Shaping a minibinder for shikimate dehydrogenase

The surface this binder covers on bacterial shikimate dehydrogenase is built from several helices and neighboring loops, with charged side chains lying beside hydrophobic ones. The binder, a 91-residue miniprotein, meets it mainly through its second and fourth helices. Every structure and binding outcome here comes from computation, and none has been measured.

Target sequence: MQEISGKTRVVGVFGWPIEHSLSPTMHNAAFAVLGLSWVYVPFPVPPDGLQKALTALPALGVVGVNLTIPHKERAVEHMHRLTPIAEAIGAVNTVHCLPEGLLGDNTDGDGFFRPLQERRYDVYGKNVLLVGAGGAARAVAYTLVQKGIKQLTIANRTLERAEHLADWVRVYGSTVEKVEAISLRDRRRLQVAMEEANLLVNSTSVGMYPHSDEMPPVPPEWLQPNCLVYDLVYNPIETCLLRAARQQGCATLDGVQMLVWQGAIAFERWVGQSPPVATMEAAVRGKLQKT

Starting binder: MEDLDLSGIDPDYLRFAGRVFSNEGEEALFKRQVVFMKKYDEEALEEMLREFRREYERTGDPERAIRVFRRLFRRAARRIFYGADDRRRRR

This is the structural model for those sequences.
């Protein structure tokens, strides 16, 4: 890392807690390899300090920040302007300090989608099974319905939450042939959805450290070999779901991909240069493997 | 696109929206948001439409009125998402 000087540009992340964020690791590795006089700083901003911290950013010359738990939703009201996805979701993970004020954005949707583009996976006309109905599921569902998928099935333990997400995503996805909600406990409908799926996305935290011996209740024997299985859990890198999918002959994407790409897109917005994604990915994978 | 069920919505609000939105895509989004709210919380929808009209009448500024409506929609949708969780946890 270059020495801090009066020329150093500052970006960072607000969270509470923040000490375990991998974002400083990936962004500072990117700055180092590009020889940029930039630094990415973790800021432990408590919930009641959010407005003061955001207001201070332009005065401090900070270029922008990421936001994580618990700030994404409350930050919306402090933005001068929102991108369409941040507006729709009601959550900001990326702030850019511009002359006219704070621009609030959400890079989770594009961060999810970019790995599919990089492996040239075409979602057009595809059947997608989305497991989970939380905040990550909203970003994924919003993005997929903008990209020409044929149908989206949302499967959640709580059927009502899947139904709410399905109705909400129909507000934004006018071209999808079918959006449907099912309970993970409805074995007949789940089996049909899994056997038809070209893409299965786990957007839940099931399988995440320290409960890495768990997986979502999606029987692997119902997966078809032509199904791509994409697990948004990134710790551990190889989840039980991904291992089971490979045993069934499925291609897989791990959650490090989305983690890195959501950061890479923010990097490009702040820095105005192509992010060194391979370097960022290696830094994150190296950090996770040491644990 | 399927026809939206706007029955029961005061036609004056729909005509008002036609004057405020200069983009047909944005007006169509507004109507889908109205239908969503009609399904989940008609009382909140009535407040949202009233505040949308009031802001425009106060300011003459379409963008400010649209921002008010969208802010209220976001808050209502969030309550619907988290309200389902709250009801479950209260049991």

At the start, the binder's second helix lies across target H164, D167, W168, V171 and Y172, while its fourth runs from the target's acidic E73, E77 and E87 toward R138. Each round makes one substitution in the best design so far and is compared with that design.

Binder R78, in the fourth helix, rests against target E73. What does R78N do?

Prediction: The design ranks better, and N78 is carried forward. The asparagine sits against target G90 and hydrogen-bonds to its backbone and to target R138. Binder F81 also shifts from target H164 and W168 toward G134 and L165. A shorter, neutral side chain probably fits this spot well, and it removes a positive charge from the vicinity of the target's arginine.

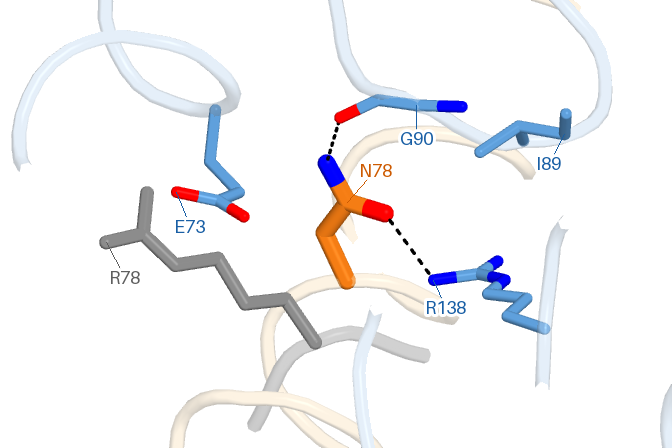
R78N near target E73, I89, G90 and R138, with the old side chain in gray, the new one in orange and target residues in blue. These views use one predicted model apiece and draw its polar contacts as dashes; the discussion ignores those that don't recur across predictions.

Binder R88 lies in the tail after the fourth helix and makes no lasting contact with the target. How does R88Q fare?

Prediction: The substitution is predicted to be tolerated, without a gain, so R88 stays. Glutamine finds no partner either, which suggests that this charge matters little to the interface.

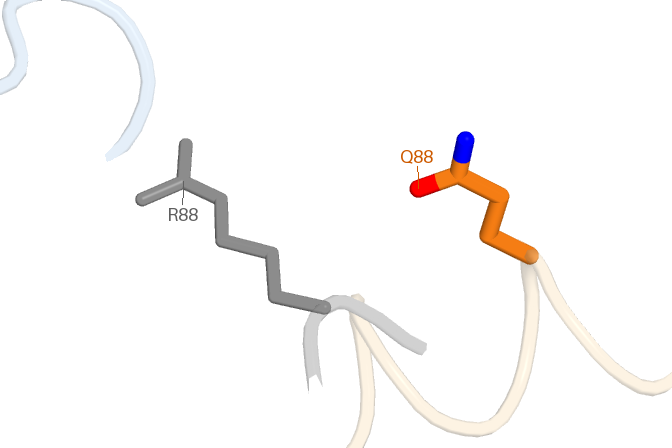
R88Q, with the old binder overlaid on the new pose and no target residue near enough to draw.

Earlier in that tail, binder A84 only grazes target H164. What follows from A84R?

Prediction: The ranking is about level, and alanine is retained. Despite its reach, the arginine settles on nothing in the target, perhaps because a loop does little to hold it in place.

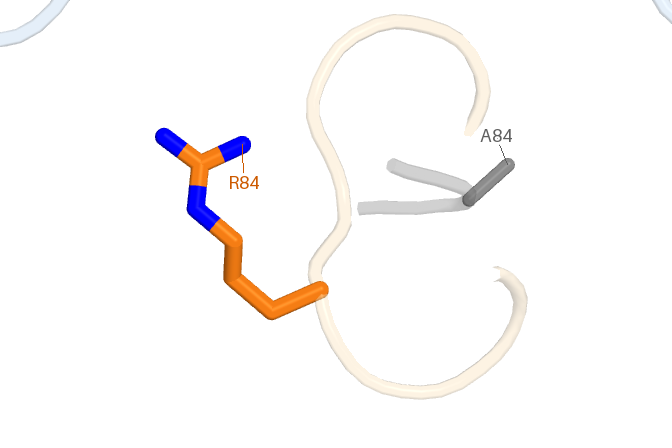
A84R, with the old binder overlaid on the new pose and no target residue within drawing range.

Binder N78 lies against target G90 and hydrogen-bonds to its backbone and to target R138. What happens with N78S?

Prediction: This version is predicted to bind worse, so asparagine remains. Serine merely brushes R138, and both hydrogen bonds and the contact with G90 are gone. Although still polar, it seems too short to fill the space.

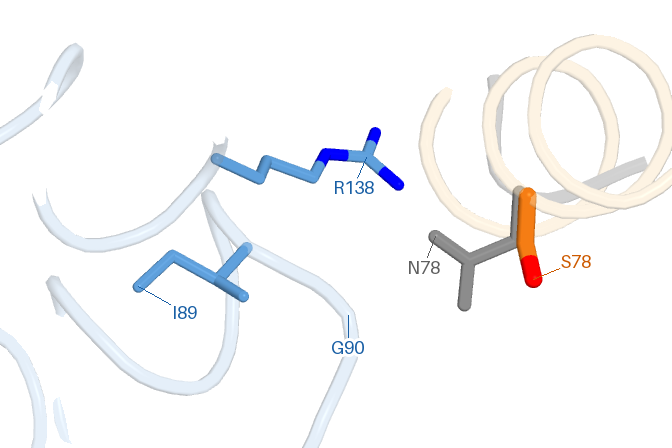
N78S beside target I89, G90 and R138.

In the second helix, binder R32 leans on target V171 and hydrogen-bonds to its backbone. How does R32Y compare?

Prediction: The substitution is predicted to be damaging and is dropped. Tyrosine touches target V171 and S174 but loses the hydrogen bond. V171 lies near the end of a helix, where backbone carbonyls often lack partners, and a flexible arginine is probably better able to reach one than a rigid ring.

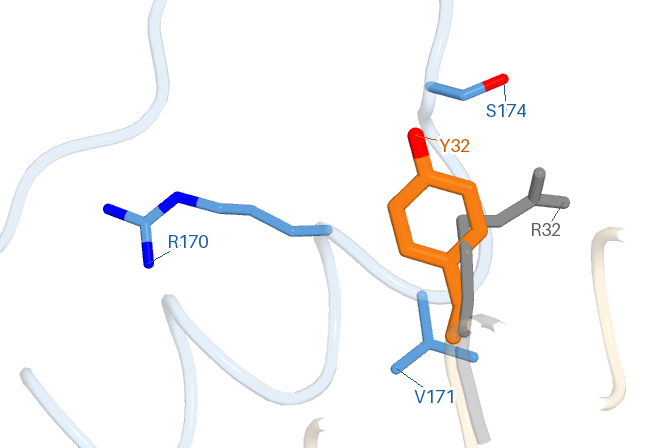
R32Y beside target R170, V171 and S174.

Binder F81, in the fourth helix, contacts target A133, G134, R138 and L165. What is the effect of F81T?

Prediction: The design ranks about the same, and phenylalanine stays. Threonine hydrogen-bonds to target R138 and lies against H164 and W168, while binder Y82 also gains a hydrogen bond to R138. These contacts may offset the lost hydrophobic bulk, so an aromatic ring appears unnecessary here.

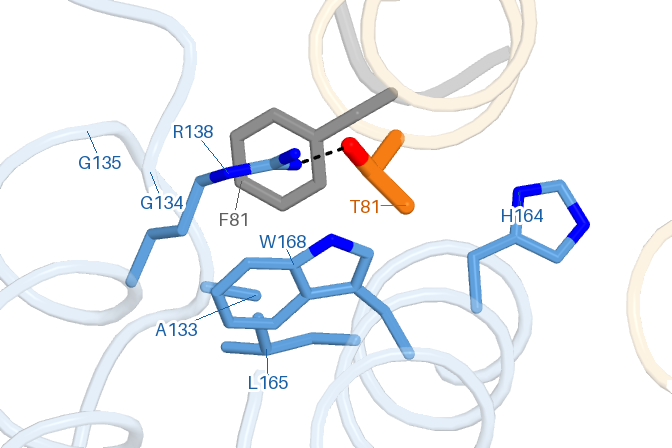
F81T among target A133, G134, G135, R138, H164, L165 and W168.

In the best design so far, the tail residue D85 has no stable contact with the target. What comes of D85E?

Prediction: Predicted binding is essentially unchanged, and the substitution is not kept. The longer glutamate does reach target R161 and forms a salt bridge. An exposed ion pair on a loop may earn little, since water competes for both charges.

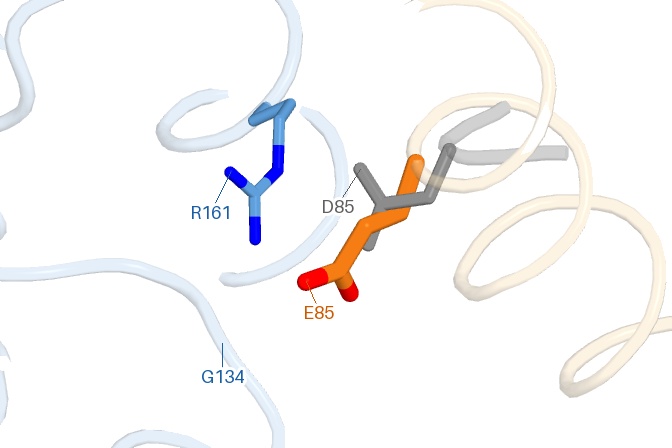
D85E near target G134 and R161.

Binder A77, in the fourth helix, lightly touches target R138 and W168. How does the design respond to A77I?

Prediction: It ranks worse, so alanine is retained. Isoleucine presses against target W168, but binder N78 loses its hydrogen bond to target R138 and binder F81 moves off target G134. The branched side chain may crowd a spot where the helix needs to lie close.

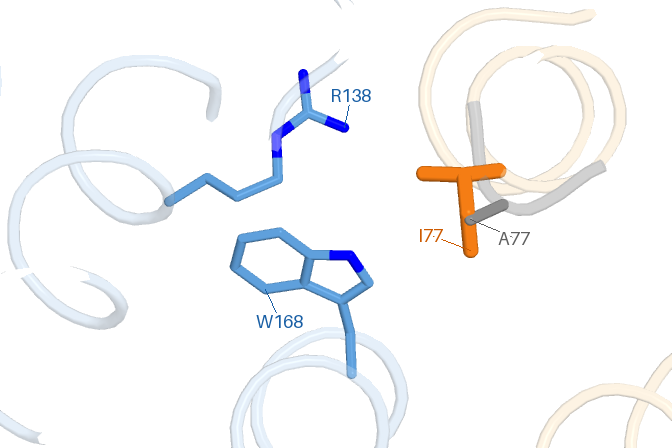
A77I beside target R138 and W168.

Binder Y82, also in the fourth helix, lies against target E73. What does Y82D bring?

Prediction: The change is predicted to be tolerated but no improvement, and it is set aside. Aspartate holds no contact with the target, while binder F73 and F81 now touch target W168. The tyrosine may contribute little in this design, or the new packing may compensate.

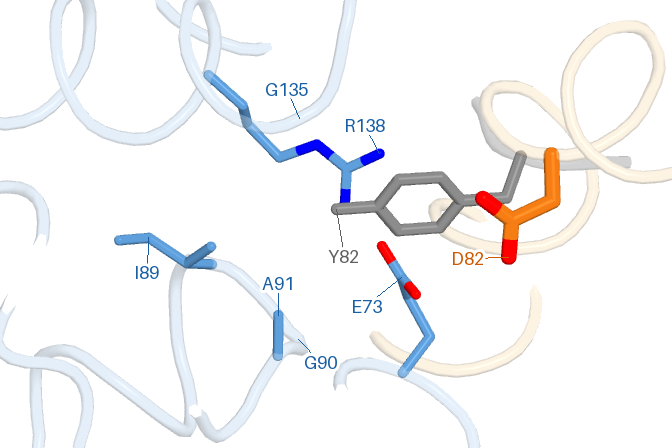
Y82D with target E73, I89, G90, A91, G135 and R138.

With binder Y82 still resting on target E73, how does the hydrophobic substitution Y82L fare?

Prediction: Again the ranking holds, and tyrosine stays. Leucine also fails to engage the target, and the neighbors rearrange much as before. Similar results from an acid and a hydrocarbon suggest that this position is permissive in the present design.

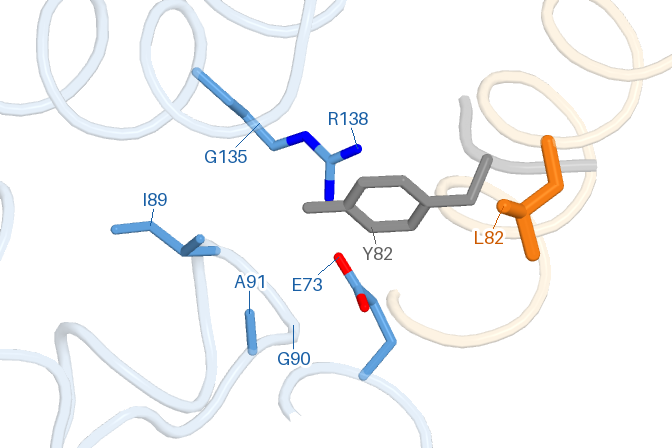
Y82L with target E73, I89, G90, A91, G135 and R138.

Binder N78 still contacts target G90 and hydrogen-bonds to its backbone and to target R138. What happens with N78L?

Prediction: The design is predicted to bind about as well, and asparagine is kept. Leucine preserves the contact with G90, though its side chain cannot form hydrogen bonds. Since leucine matches asparagine while serine and arginine rank lower, a neutral side chain of medium size may matter more than the bonds themselves.

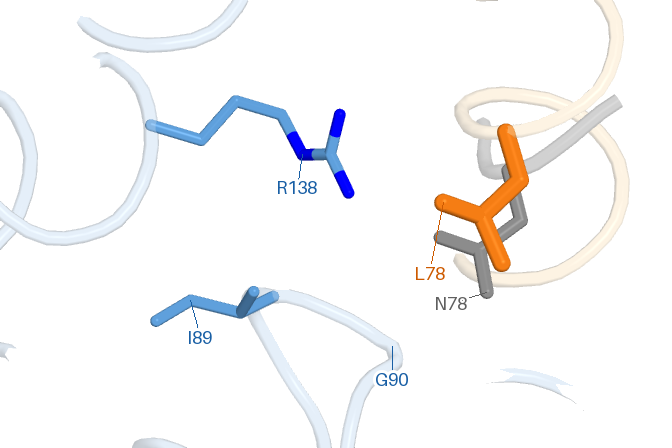
N78L beside target I89, G90 and R138.

Back in the tail, binder R88 remains without a lasting partner on the target. What does R88I do?

Prediction: It makes no real difference to the ranking and is not adopted. The binder's pose shifts, and isoleucine just skims target E73 and the target's own R74. As with glutamine, the position seems too peripheral to matter much.

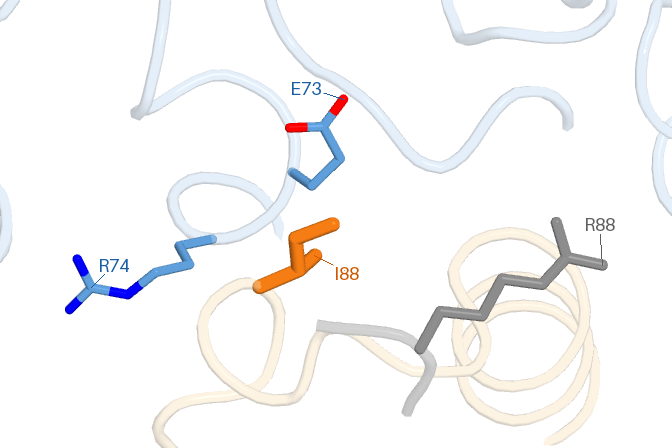
R88I near target E73 and R74, with the old binder overlaid on the new pose.

Binder R74, in the fourth helix, forms salt bridges with target E77 and E87 and also touches target V76, L82 and G90. What follows from R74N?

Prediction: The design ranks about the same, so arginine stays. Asparagine hydrogen-bonds to the backbone of target E87 and keeps the contact with G90. The pose shifts, with binder R70 forming a salt bridge to target E87 and binder Q33 a hydrogen bond to target Y172. These replacements plausibly make up for the lost salt bridges.

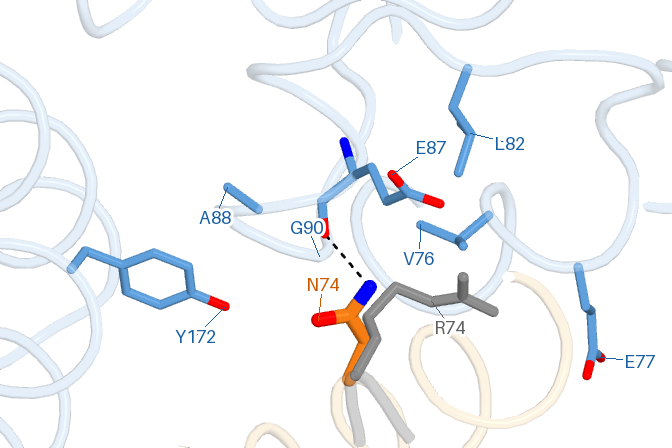
R74N with target V76, E77, L82, E87, A88, G90 and Y172.

Binder F81 continues to lie against target A133, G134, R138 and L165. How does F81L compare?

Prediction: The substitution is predicted to be advantageous, and L81 is carried forward. Leucine nestles against target R138, H164 and W168, and binder Y82 gains a hydrogen bond to R138. Threonine reaches the same residues without a gain, so the contacts alone do not explain the result. Leucine may fill the site better than threonine and more comfortably than phenylalanine, and it also favors a helix.

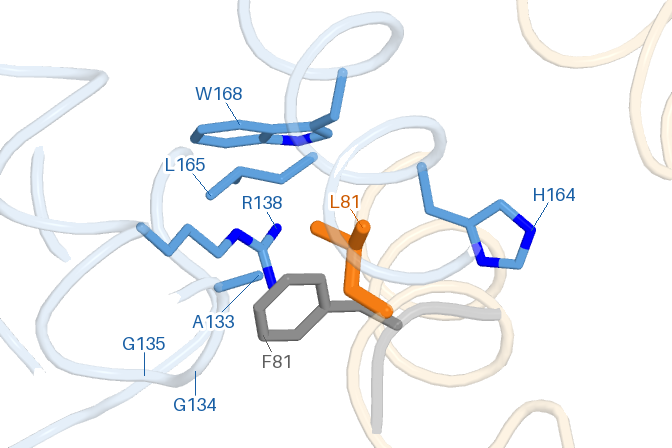
F81L among target A133, G134, G135, R138, H164, L165 and W168.

In the design carrying N78 and L81, binder R32 still touches target V171 and hydrogen-bonds to its backbone. What is the effect of R32F?

Prediction: The design is predicted to bind worse, and arginine remains. Like tyrosine, phenylalanine contacts target V171 and S174 without the backbone hydrogen bond. Binder Y82 also loses a hydrogen bond to the backbone of target I89. The two aromatic results suggest that extra packing does not replace arginine's polar contact.

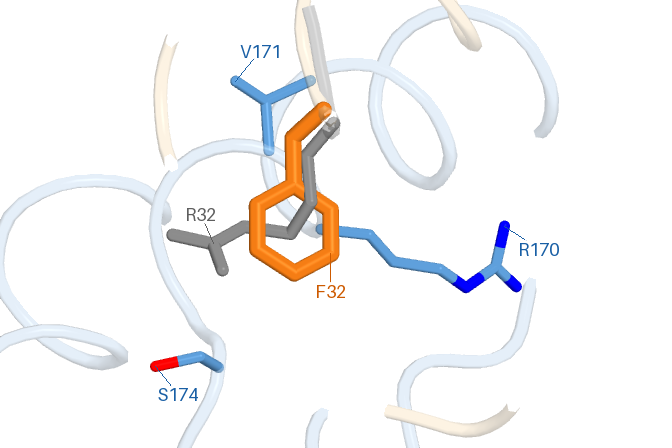
R32F beside target R170, V171 and S174.

The best design overall carries R78N and F81L. It ranks far better than the start, and its interface is predicted with confidence.

Final binder: MEDLDLSGIDPDYLRFAGRVFSNEGEEALFKRQVVFMKKYDEEALEEMLREFRREYERTGDPERAIRVFRRLFRRAANRILYGADDRRRRR

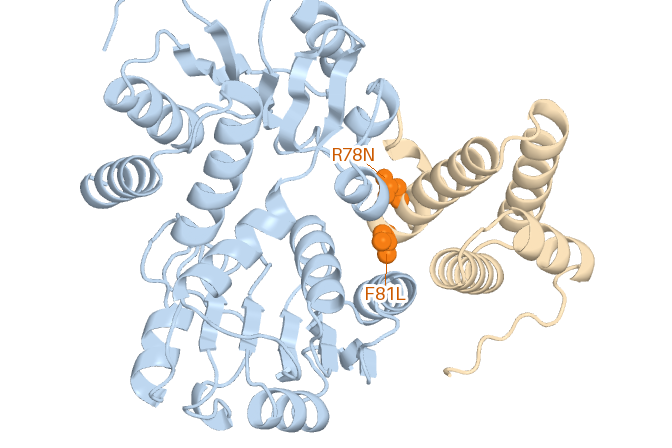
The whole final complex, with the target in pale blue, the binder in pale orange and side chains that differ from the start as orange spheres.

For this target, the predictions favor a close fit by the binder's fourth helix: a small alanine at 77, a neutral, medium-sized residue at 78 against target G90, and leucine at 81 among target R138, H164 and W168. In the second helix they favor arginine at 32, bonded to the backbone of target V171. They disfavor aromatic rings at 32, isoleucine at 77, and serine or arginine at 78.

Binder L29, F36 and F73 cover the target's hydrophobic W168, V171 and Y172, binder K39 and Y40 pair with target D167, and binder R75 with target E77, though none of these positions is varied here. Binder R74 meets the target's acidic patch but appears replaceable. Position 82 accepts other side chains alongside F81, yet its tyrosine makes hydrogen bonds in the final design that may make it harder to spare. Substitutions in the tail, at 84, 85 and 88, bring no predicted gain, even when they add a salt bridge.